The target was a DUF1772-domain-containing protein from the Dothideomycetes, and the chain studied may represent a single domain of it.

Target sequence: MTIVPLPQSITAATVTASFILVGNAITQSWMTIPTLIASFPPPSAGPAHTDRASLLGAQWALMHKVGNNFFRPISTLAIFGYAFGAYSAYQGGMKGDWRLFALSALCHVVNVVHSAVNLQPINARLDALGEAKDKGYAVEQARRWVECNKWRVVFPGVAGSLAVWQAFLVGM

Starting sequence of the 85-residue minibinder: SDSDADLSPEERQARQDAMLSVLFELSAAFDGFQDGKDEVALLANLNEDSDDDVKEAIKEKGERVVEKYSAIFKAKFGELAKIIQ

Predicted structure:
């Protein structure tokens, strides 16, 4: 069906992707990870702590794998979806300021770089918990992850908001 | 809006389709690159206390991931450049 031109369709899908990522990031930092570490035994509790930390490592590895297989492709597609929107607006094929679509793409680049630099090292340490000789870092690393992950709400949220502003409010 | 670029709706659609195809392939390649980097980072953490030979092998694996995907990215950005011309 040719009712909606291709550039507008890609942009709408990309905005949807941005807010799916926002929802996922909010859920992870305010619900999922806090639930995984609730009532966590202190390291001084010996085997109770060690067993719980090993379980956390297994849970983390599964969560990390799902994120890589489902959410990360959405994040990388968003970079290129907004880049396509910027190109289309620049060529006059779509309404809106191409520079703001390019900014939305940049926000997702920053989000991906932030994830790679600030979150993946923590993921690697938590994924290794079951094999680690000293598991005392478990809760501290998970809490650090939660704080770093809050930025994964901001970057896609700004990206999607800029695009929604252009698509629905400019030219009223 | 350019009269020269408006020769054929089919030609314009074909250019859009080609560009989207390359962008989709770039996205998939970037995901593969990140998977490779994640694997290397995990191996490094699991082998923090391992012999230098093991640590060096893990580092070399990381360098091969970068080399493989750099070649792919260069090729795909080249394709994109030709489409834009």
């Amino acid at each position: 069906m040719t009712i909606v031109p291709l550039p507008q369709s890609i942009t709408a899908a990309t905005v949807t992707a941005s807010f799916i990522l926002v929802g996922n990031a909010i859920t992870q930092s305010w619900m999922t990870i806090p639930t995984l570490i609730a009532s966590f035994p202190p390291p001084s509790a010996g085997p109770a702590h060690t067993d719980r930390a090993s379980l956390l490592g297994a849970q983390w590895a599964l969560m990390h794998k799902v994120g890589n297989n489902f959410f990360r492709p959405i994040s990388t597609l968003a970079i290129f979806g907004y880049a396509f929107g910027a190109y289309s607006a620049y060529q006059g094929g779509m309404k809106g300021d191409w520079r703001l679509f390019a900014l939305s793409a940049l926000c997702h680049v920053v989000n991906v770089v932030h994830s790679a630099v600030n979150l993946q090292p923590i993921n690697a340490r938590l994924d290794a918990l079951g094999e680690a000789k000293d598991k005392g870092y478990a809760v501290e690393q998970a809490r650090r992850w939660v704080e770093c992950n809050k930025w994964r709400v901001v970057f896609p949220g700004v990206a999607g908001s800029l695009a929604v502003w252009q698509a629905f409010l400019v030219g009223m | 809006s350019d009269s020269d670029a408006d020769l054929s709706p089919e030609e314009r659609q074909a250019r859009q389709d080609a560009m989207l195809s390359v962008l989709f392939e770039l996205s998939a390649a970037f995901d593969g690159f990140q998977d490779g980097k994640d694997e290397v980072a995990l191996l490094a953490n699991l082998n923090e206390d391992s012999d230098d030979d093991v640590k060096e092998a893990i580092k070399e694996k990381g360098e091969r991931v970068v080399e493989k995907y750099s070649a792919i990215f260069k090729a795909k950005f080249g394709e994109l450049a030709k489409i834009i011309q």

The site was an extended helical surface of the target, running from a hydrophobic patch (L6, I10, L77, F80, F84 and Y87) through a polar middle (N68, R72 and T76) to A124, A128 and E131. The binder lay along it by its first helix. All structures and binding effects described here were computed rather than measured, and may be mistaken. Each variant was compared with the baseline, the best design up to that point.

## Variant 1: L26I

L26I was inferior to the starting design by the score. L26, in helix 1, had rested against the target's F80, whereas the variant could not be placed reliably. Isoleucine is similarly hydrophobic but branches closer to the backbone, so it may have fitted the ring or the helix less well.

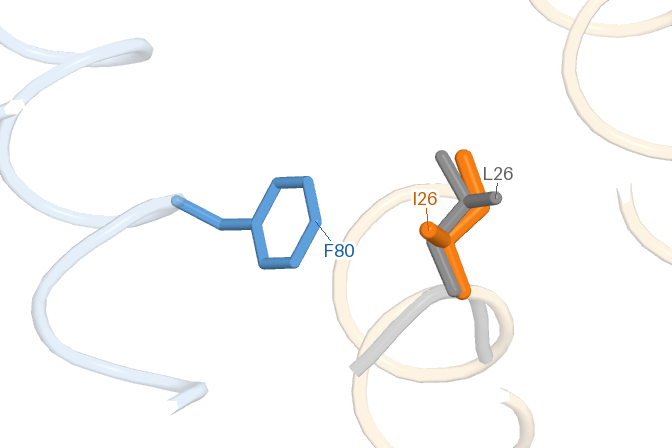
L26I beside target F80, with the old side chain in gray, the new one in orange and the target residue in blue. Here and below, any dashes link polar atoms that lie close in one sampled model; the text follows the consensus of the predictions, so the two can differ.

## Variant 2: D35P

D35P made the design less likely to bind, by the model. The aspartate had formed a salt bridge with the target's R72, and no dependable complex emerged with proline. Proline removes the charge and cannot donate a helical backbone hydrogen bond, so both the contact and helix 1 may have suffered.

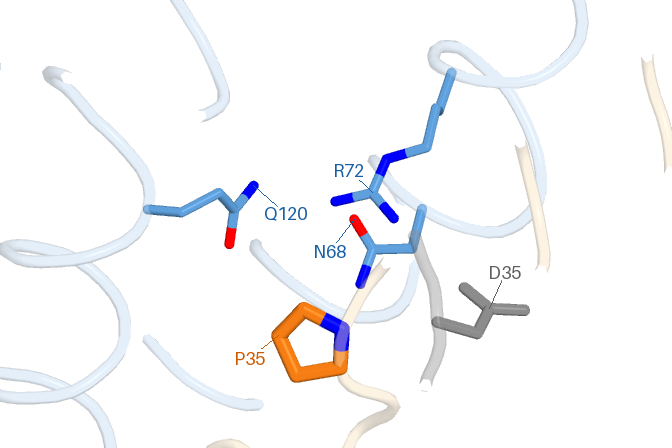
D35P laid onto the baseline pose, with target N68, R72 and Q120.

## Variant 3: Q16F

By the score, Q16F was inferior to the baseline. Q16, early in helix 1, had lain against the target's L6. Phenylalanine might seem to suit this hydrophobic neighbour, but the variant's placement was uncertain. The rigid ring was perhaps harder to accommodate than a flexible glutamine.

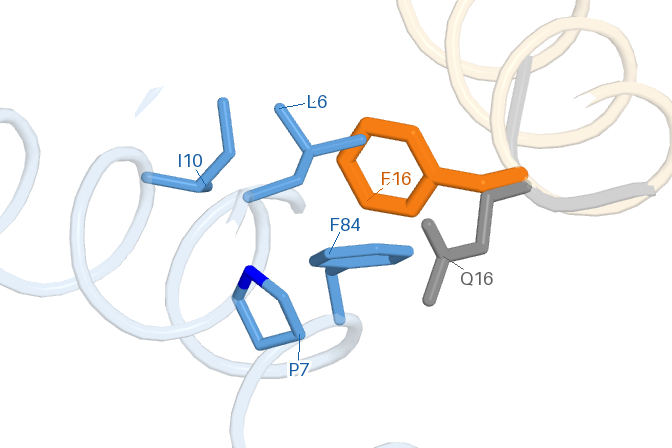
Q16F laid onto the baseline pose, with target L6, P7, I10 and F84.

## Variant 4: L46I

With L46I, the design was about as likely to bind as before, by the model, and the baseline stood. L46, late in helix 1, had touched the target's A128 and E131, while isoleucine reached only E131. A backbone hydrogen bond between binder Q34 and target R72 also disappeared, suggesting that neither lost contact mattered much.

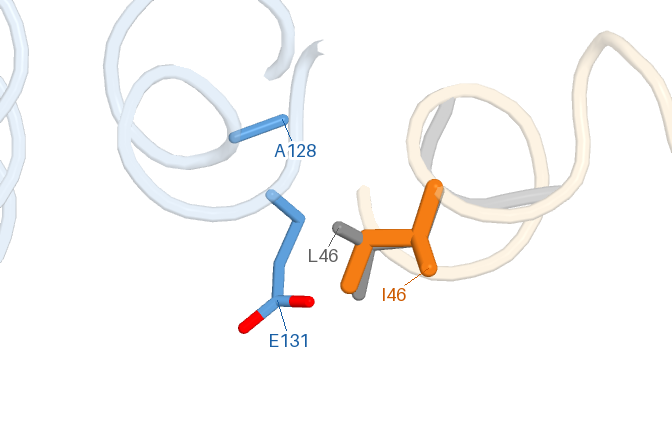
L46I beside target A128 and E131.

## Variant 5: N45V

N45V was far superior by the score and became the baseline. Both side chains sat against the target's A124. Valine offers that alanine a nonpolar surface and avoids the cost of taking an amide out of water, a plausible source of the gain.

Elsewhere, binder D4, Q16 and S27 gained packing against target Q91, F84 and T76, respectively. Binder F30 lost contact with target V112, and Q34 lost its backbone hydrogen bond to R72.

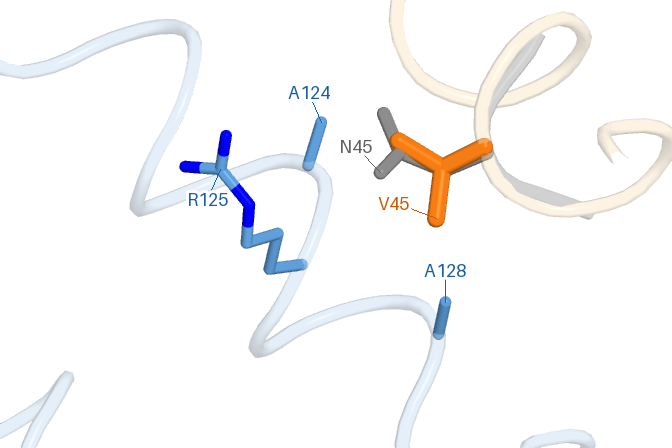
N45V beside target A124, R125 and A128.

## Variant 6: D2P+L23S+D31A

Adding D2P+L23S+D31A left the design far less likely to bind, by the model, and its position on the target unresolved. D2, in a loop, had only grazed the target's Q91. In helix 1, L23 had packed against target F80 and F84, while D31 had touched R72, P73 and T76 and hydrogen-bonded to T76. Serine offers little hydrophobic surface and alanine has no polar side chain, so these two substitutions were the likelier causes, although neither was tested alone.

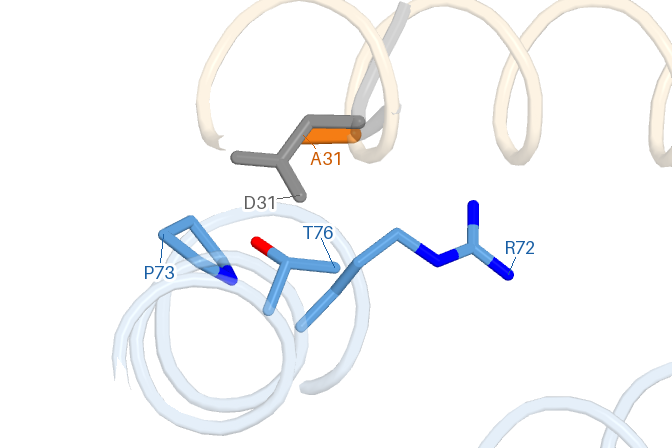
D31A laid onto the baseline pose, with target R72, P73 and T76.

## Variant 7: Q16D+D31K+Q34M

Q16D+D31K+Q34M proved far inferior by the score. The binder shifted, and its residue 16 left the target's F84 to touch W30 and form a salt bridge with K150. Binder K31 and M34 found no lasting partners, whereas D31 had engaged target R72, P73 and T76, and Q34 had touched R72. A lysine near arginine and an acid near the hydrophobic patch could each have disfavored the earlier pose, but the three effects could not be separated.

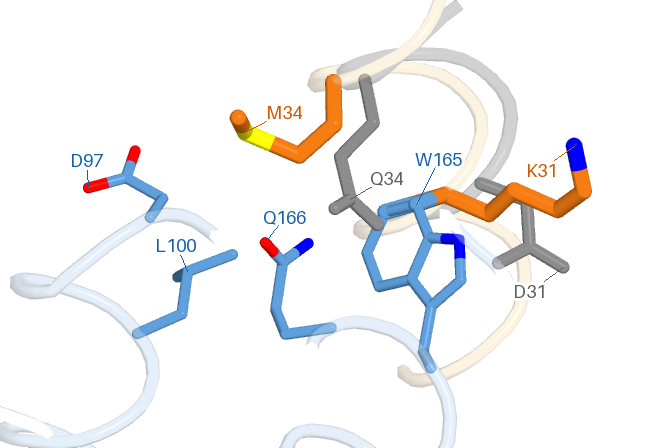
D31K and Q34M, with the old binder laid onto the new pose near target D97, L100, W165 and Q166.

## Variant 8: F30L

By the model, the F30L variant was far less likely to bind. F30, midway along helix 1, had covered the target's T76 and F80. The smaller leucine may have left this part of the interface underfilled in this sequence, though there was no trustworthy pose in which to check.

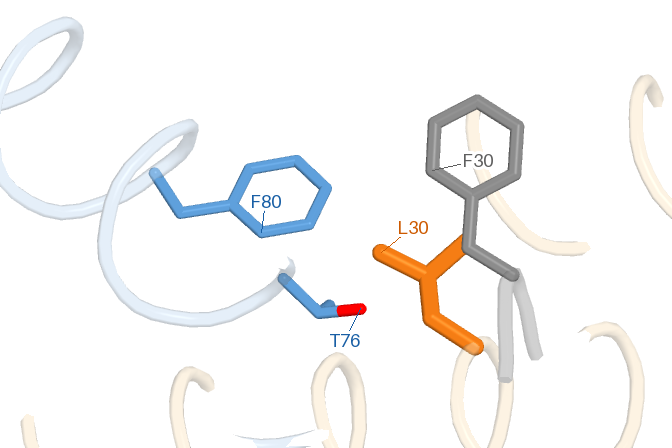
F30L beside target T76 and F80.

## Variant 9: D17M

D17M was superior by the score and joined N45V in the baseline. This helix 1 position only brushed the target's L6 both before and after, so the contacts did not explain the gain. Removing a charge beside the hydrophobic patch may have helped, as may methionine's greater preference for helices.

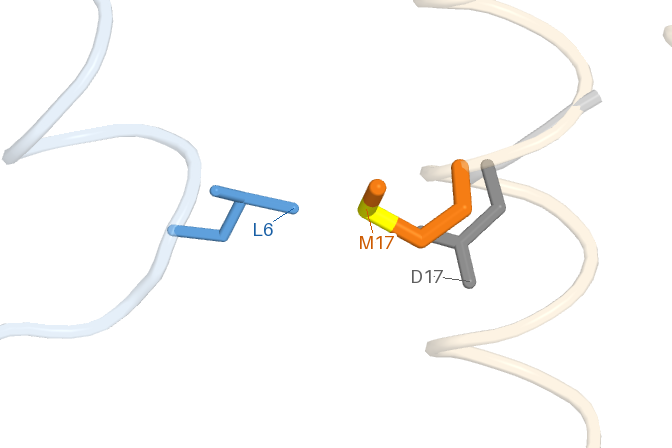
D17M beside target L6.

## Variant 10: D2G

D2G was roughly level with the baseline by the score and was not adopted. Aspartate and glycine alike made only glancing contact with the target's Q91, consistent with a loop position that contributed little to the interface.

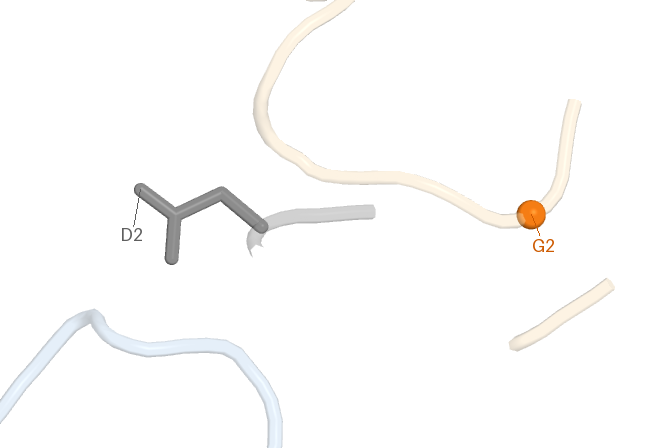
D2G, with the old binder laid onto the new pose and no target residue near enough to draw.

## Variant 11: M17L+Q34E+K37N

The combination M17L+Q34E+K37N was far less likely to bind, by the model. Binder L17 settled against the target's L6, but E34 lost the contact with R72, and N37 lost a backbone hydrogen bond to Q120. The pose moved: binder R12 and Q16 formed hydrogen bonds with target Q91, while Q16 left L6, and S27 gave up its packing on T76 and its bond to the L77 backbone.

Glutamate might have been expected to pair with R72, yet no such pair appeared. The decline could not be assigned to any one substitution.

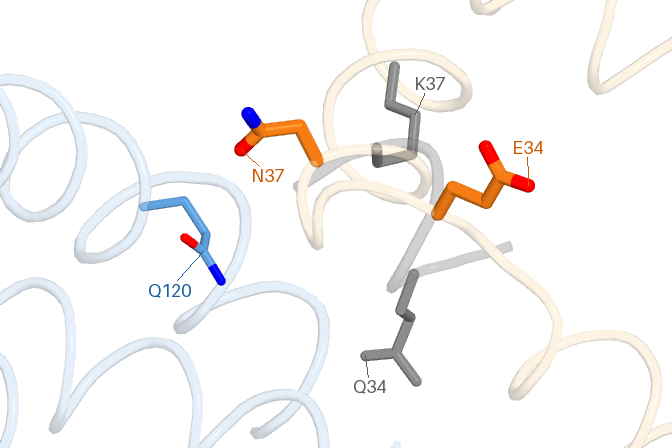
Q34E and K37N, with the old binder laid onto the new pose near target Q120.

## Variant 12: F30Q

F30Q gave a design that was inferior by the score. Glutamine still touched the target's T76, as phenylalanine had. Binder R12 and Q16 picked up contacts with target Q91, and L42 with A128, while Q16 lost L6. The added contacts did not compensate, possibly because a polar amide was a poor replacement for the ring near T76 and the hydrophobic V112.

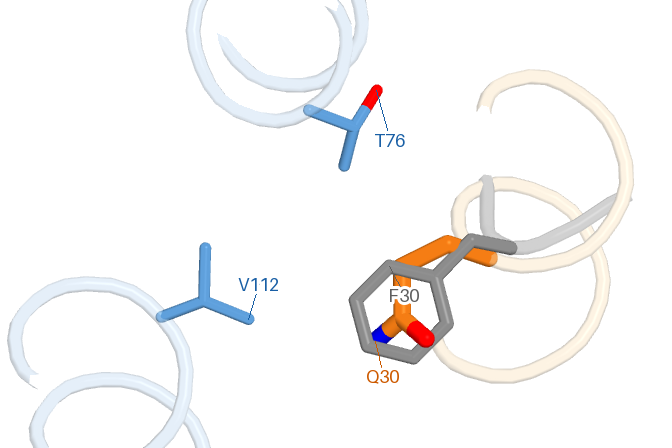
F30Q beside target T76 and V112.

## Variant 13: D2P+L23V+D35Y

By the score, D2P+L23V+D35Y was far inferior. Binder P2 lost a marginal contact with the target's Q91, and the shorter V23 kept F80 but no longer reached F84. Y35 exchanged the salt bridge to target R72 for packing against N68 and hydrogen bonds to N69. Binder Q16 and L20 also lost F84, and S27 lost its hydrogen bond to T76, although E48 gained a salt bridge with target R125.

Uncovering F84 and removing the charge at position 35 were both plausible causes, but their shares remained unknown.

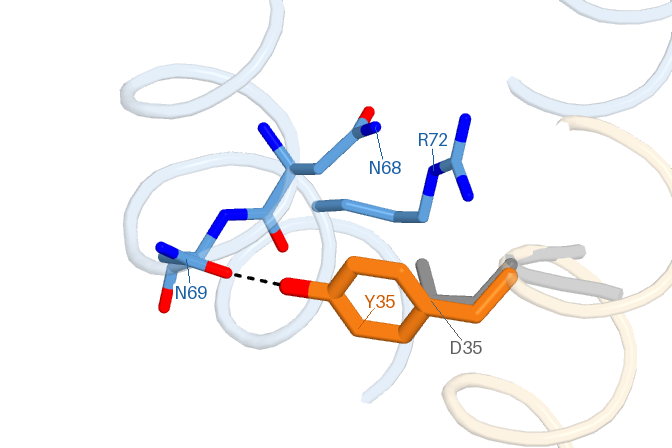
D35Y beside target N68, N69 and R72.

## Variant 14: D35W

With D35W, the design was far less likely to bind, by the model. Tryptophan cannot reproduce the salt bridge to the target's R72, and no convincing arrangement of the complex was found. Proline, tyrosine and tryptophan had all accompanied declines here, which suggested a need for the negative charge, although each also brought an awkward shape or size.

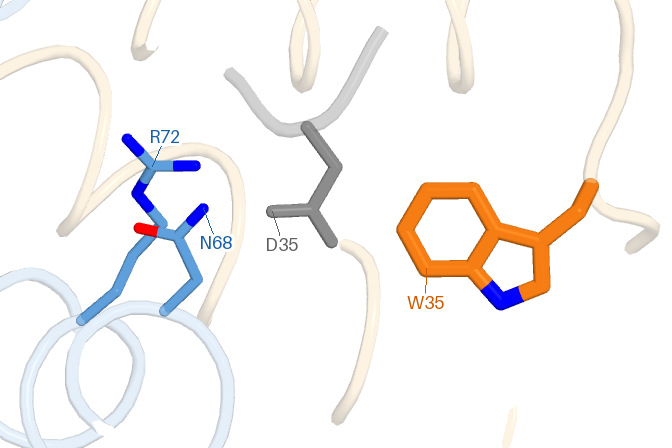
D35W laid onto the baseline pose, with target N68 and R72.

## Variant 15: D2G+F30L+Q34L

D2G+F30L+Q34L was superior by the score, and all three substitutions were retained. Binder G2 had no persistent contact, and L30 lay against the target's T76 as F30 had. L34 kept glutamine's contact with target R72 and also reached V112, while binder D31 gained a salt bridge with R72.

F30L alone had been very costly on an earlier baseline lacking D17M, and D2G alone had been neutral. Leucine 34, one helical turn from position 30, may have supplied hydrophobic packing that made the ring dispensable. Because Q34L was never tested alone, the gain could be credited only to the combination.

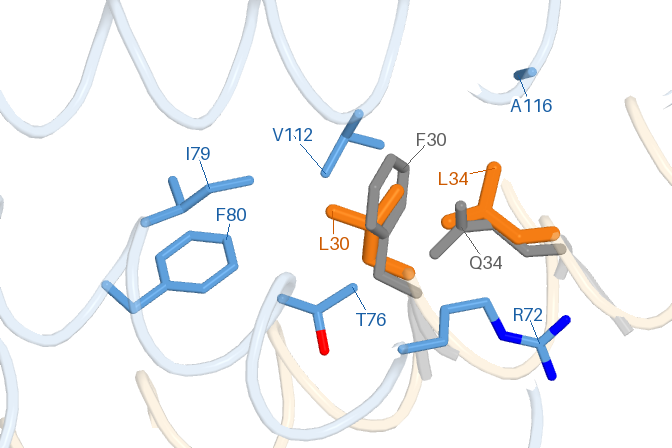
Q34L and F30L beside target R72, T76, I79, F80, V112 and A116.

## The resulting design and the target's preferences

The best design overall was variant 15, which carried D2G+D17M+F30L+Q34L+N45V. It was far superior to the start by the score, and its interface was predicted with confidence.

Final sequence: SGSDADLSPEERQARQMAMLSVLFELSAALDGFLDGKDEVALLAVLNEDSDDDVKEAIKEKGERVVEKYSAIFKAKFGELAKIIQ

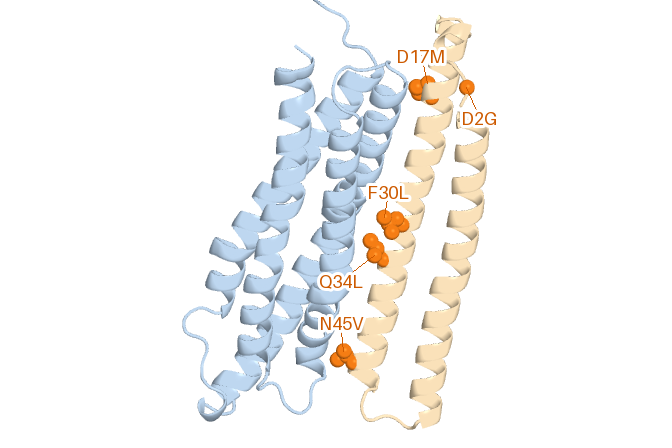
The final complex, with the target in pale blue, the binder in pale orange and side chains that differ from the start as orange spheres.

The predictions favored a long helix whose chemistry followed the site. Over the target's hydrophobic patch, this meant nonpolar side chains at binder M19, L20, L23, F24 and L26, with methionine preferred to aspartate at the bordering position 17. In the middle, binder S27 hydrogen-bonded to target T76 and the L77 backbone, while the acidic D31, D35 and D38 all paired with target R72. Binder position 30 did best as phenylalanine, or as leucine when accompanied by L34. At the far end, valine was strongly preferred to asparagine at position 45, opposite target A124, whereas position 46 accepted leucine or isoleucine.

The predictions disfavored proline or large aromatics at binder position 35, phenylalanine at 16, isoleucine at 26, and glutamine or an unaccompanied leucine at 30. On the weaker evidence of combined substitutions, they also argued against shortening L23 and against removing or reversing the charge of D31.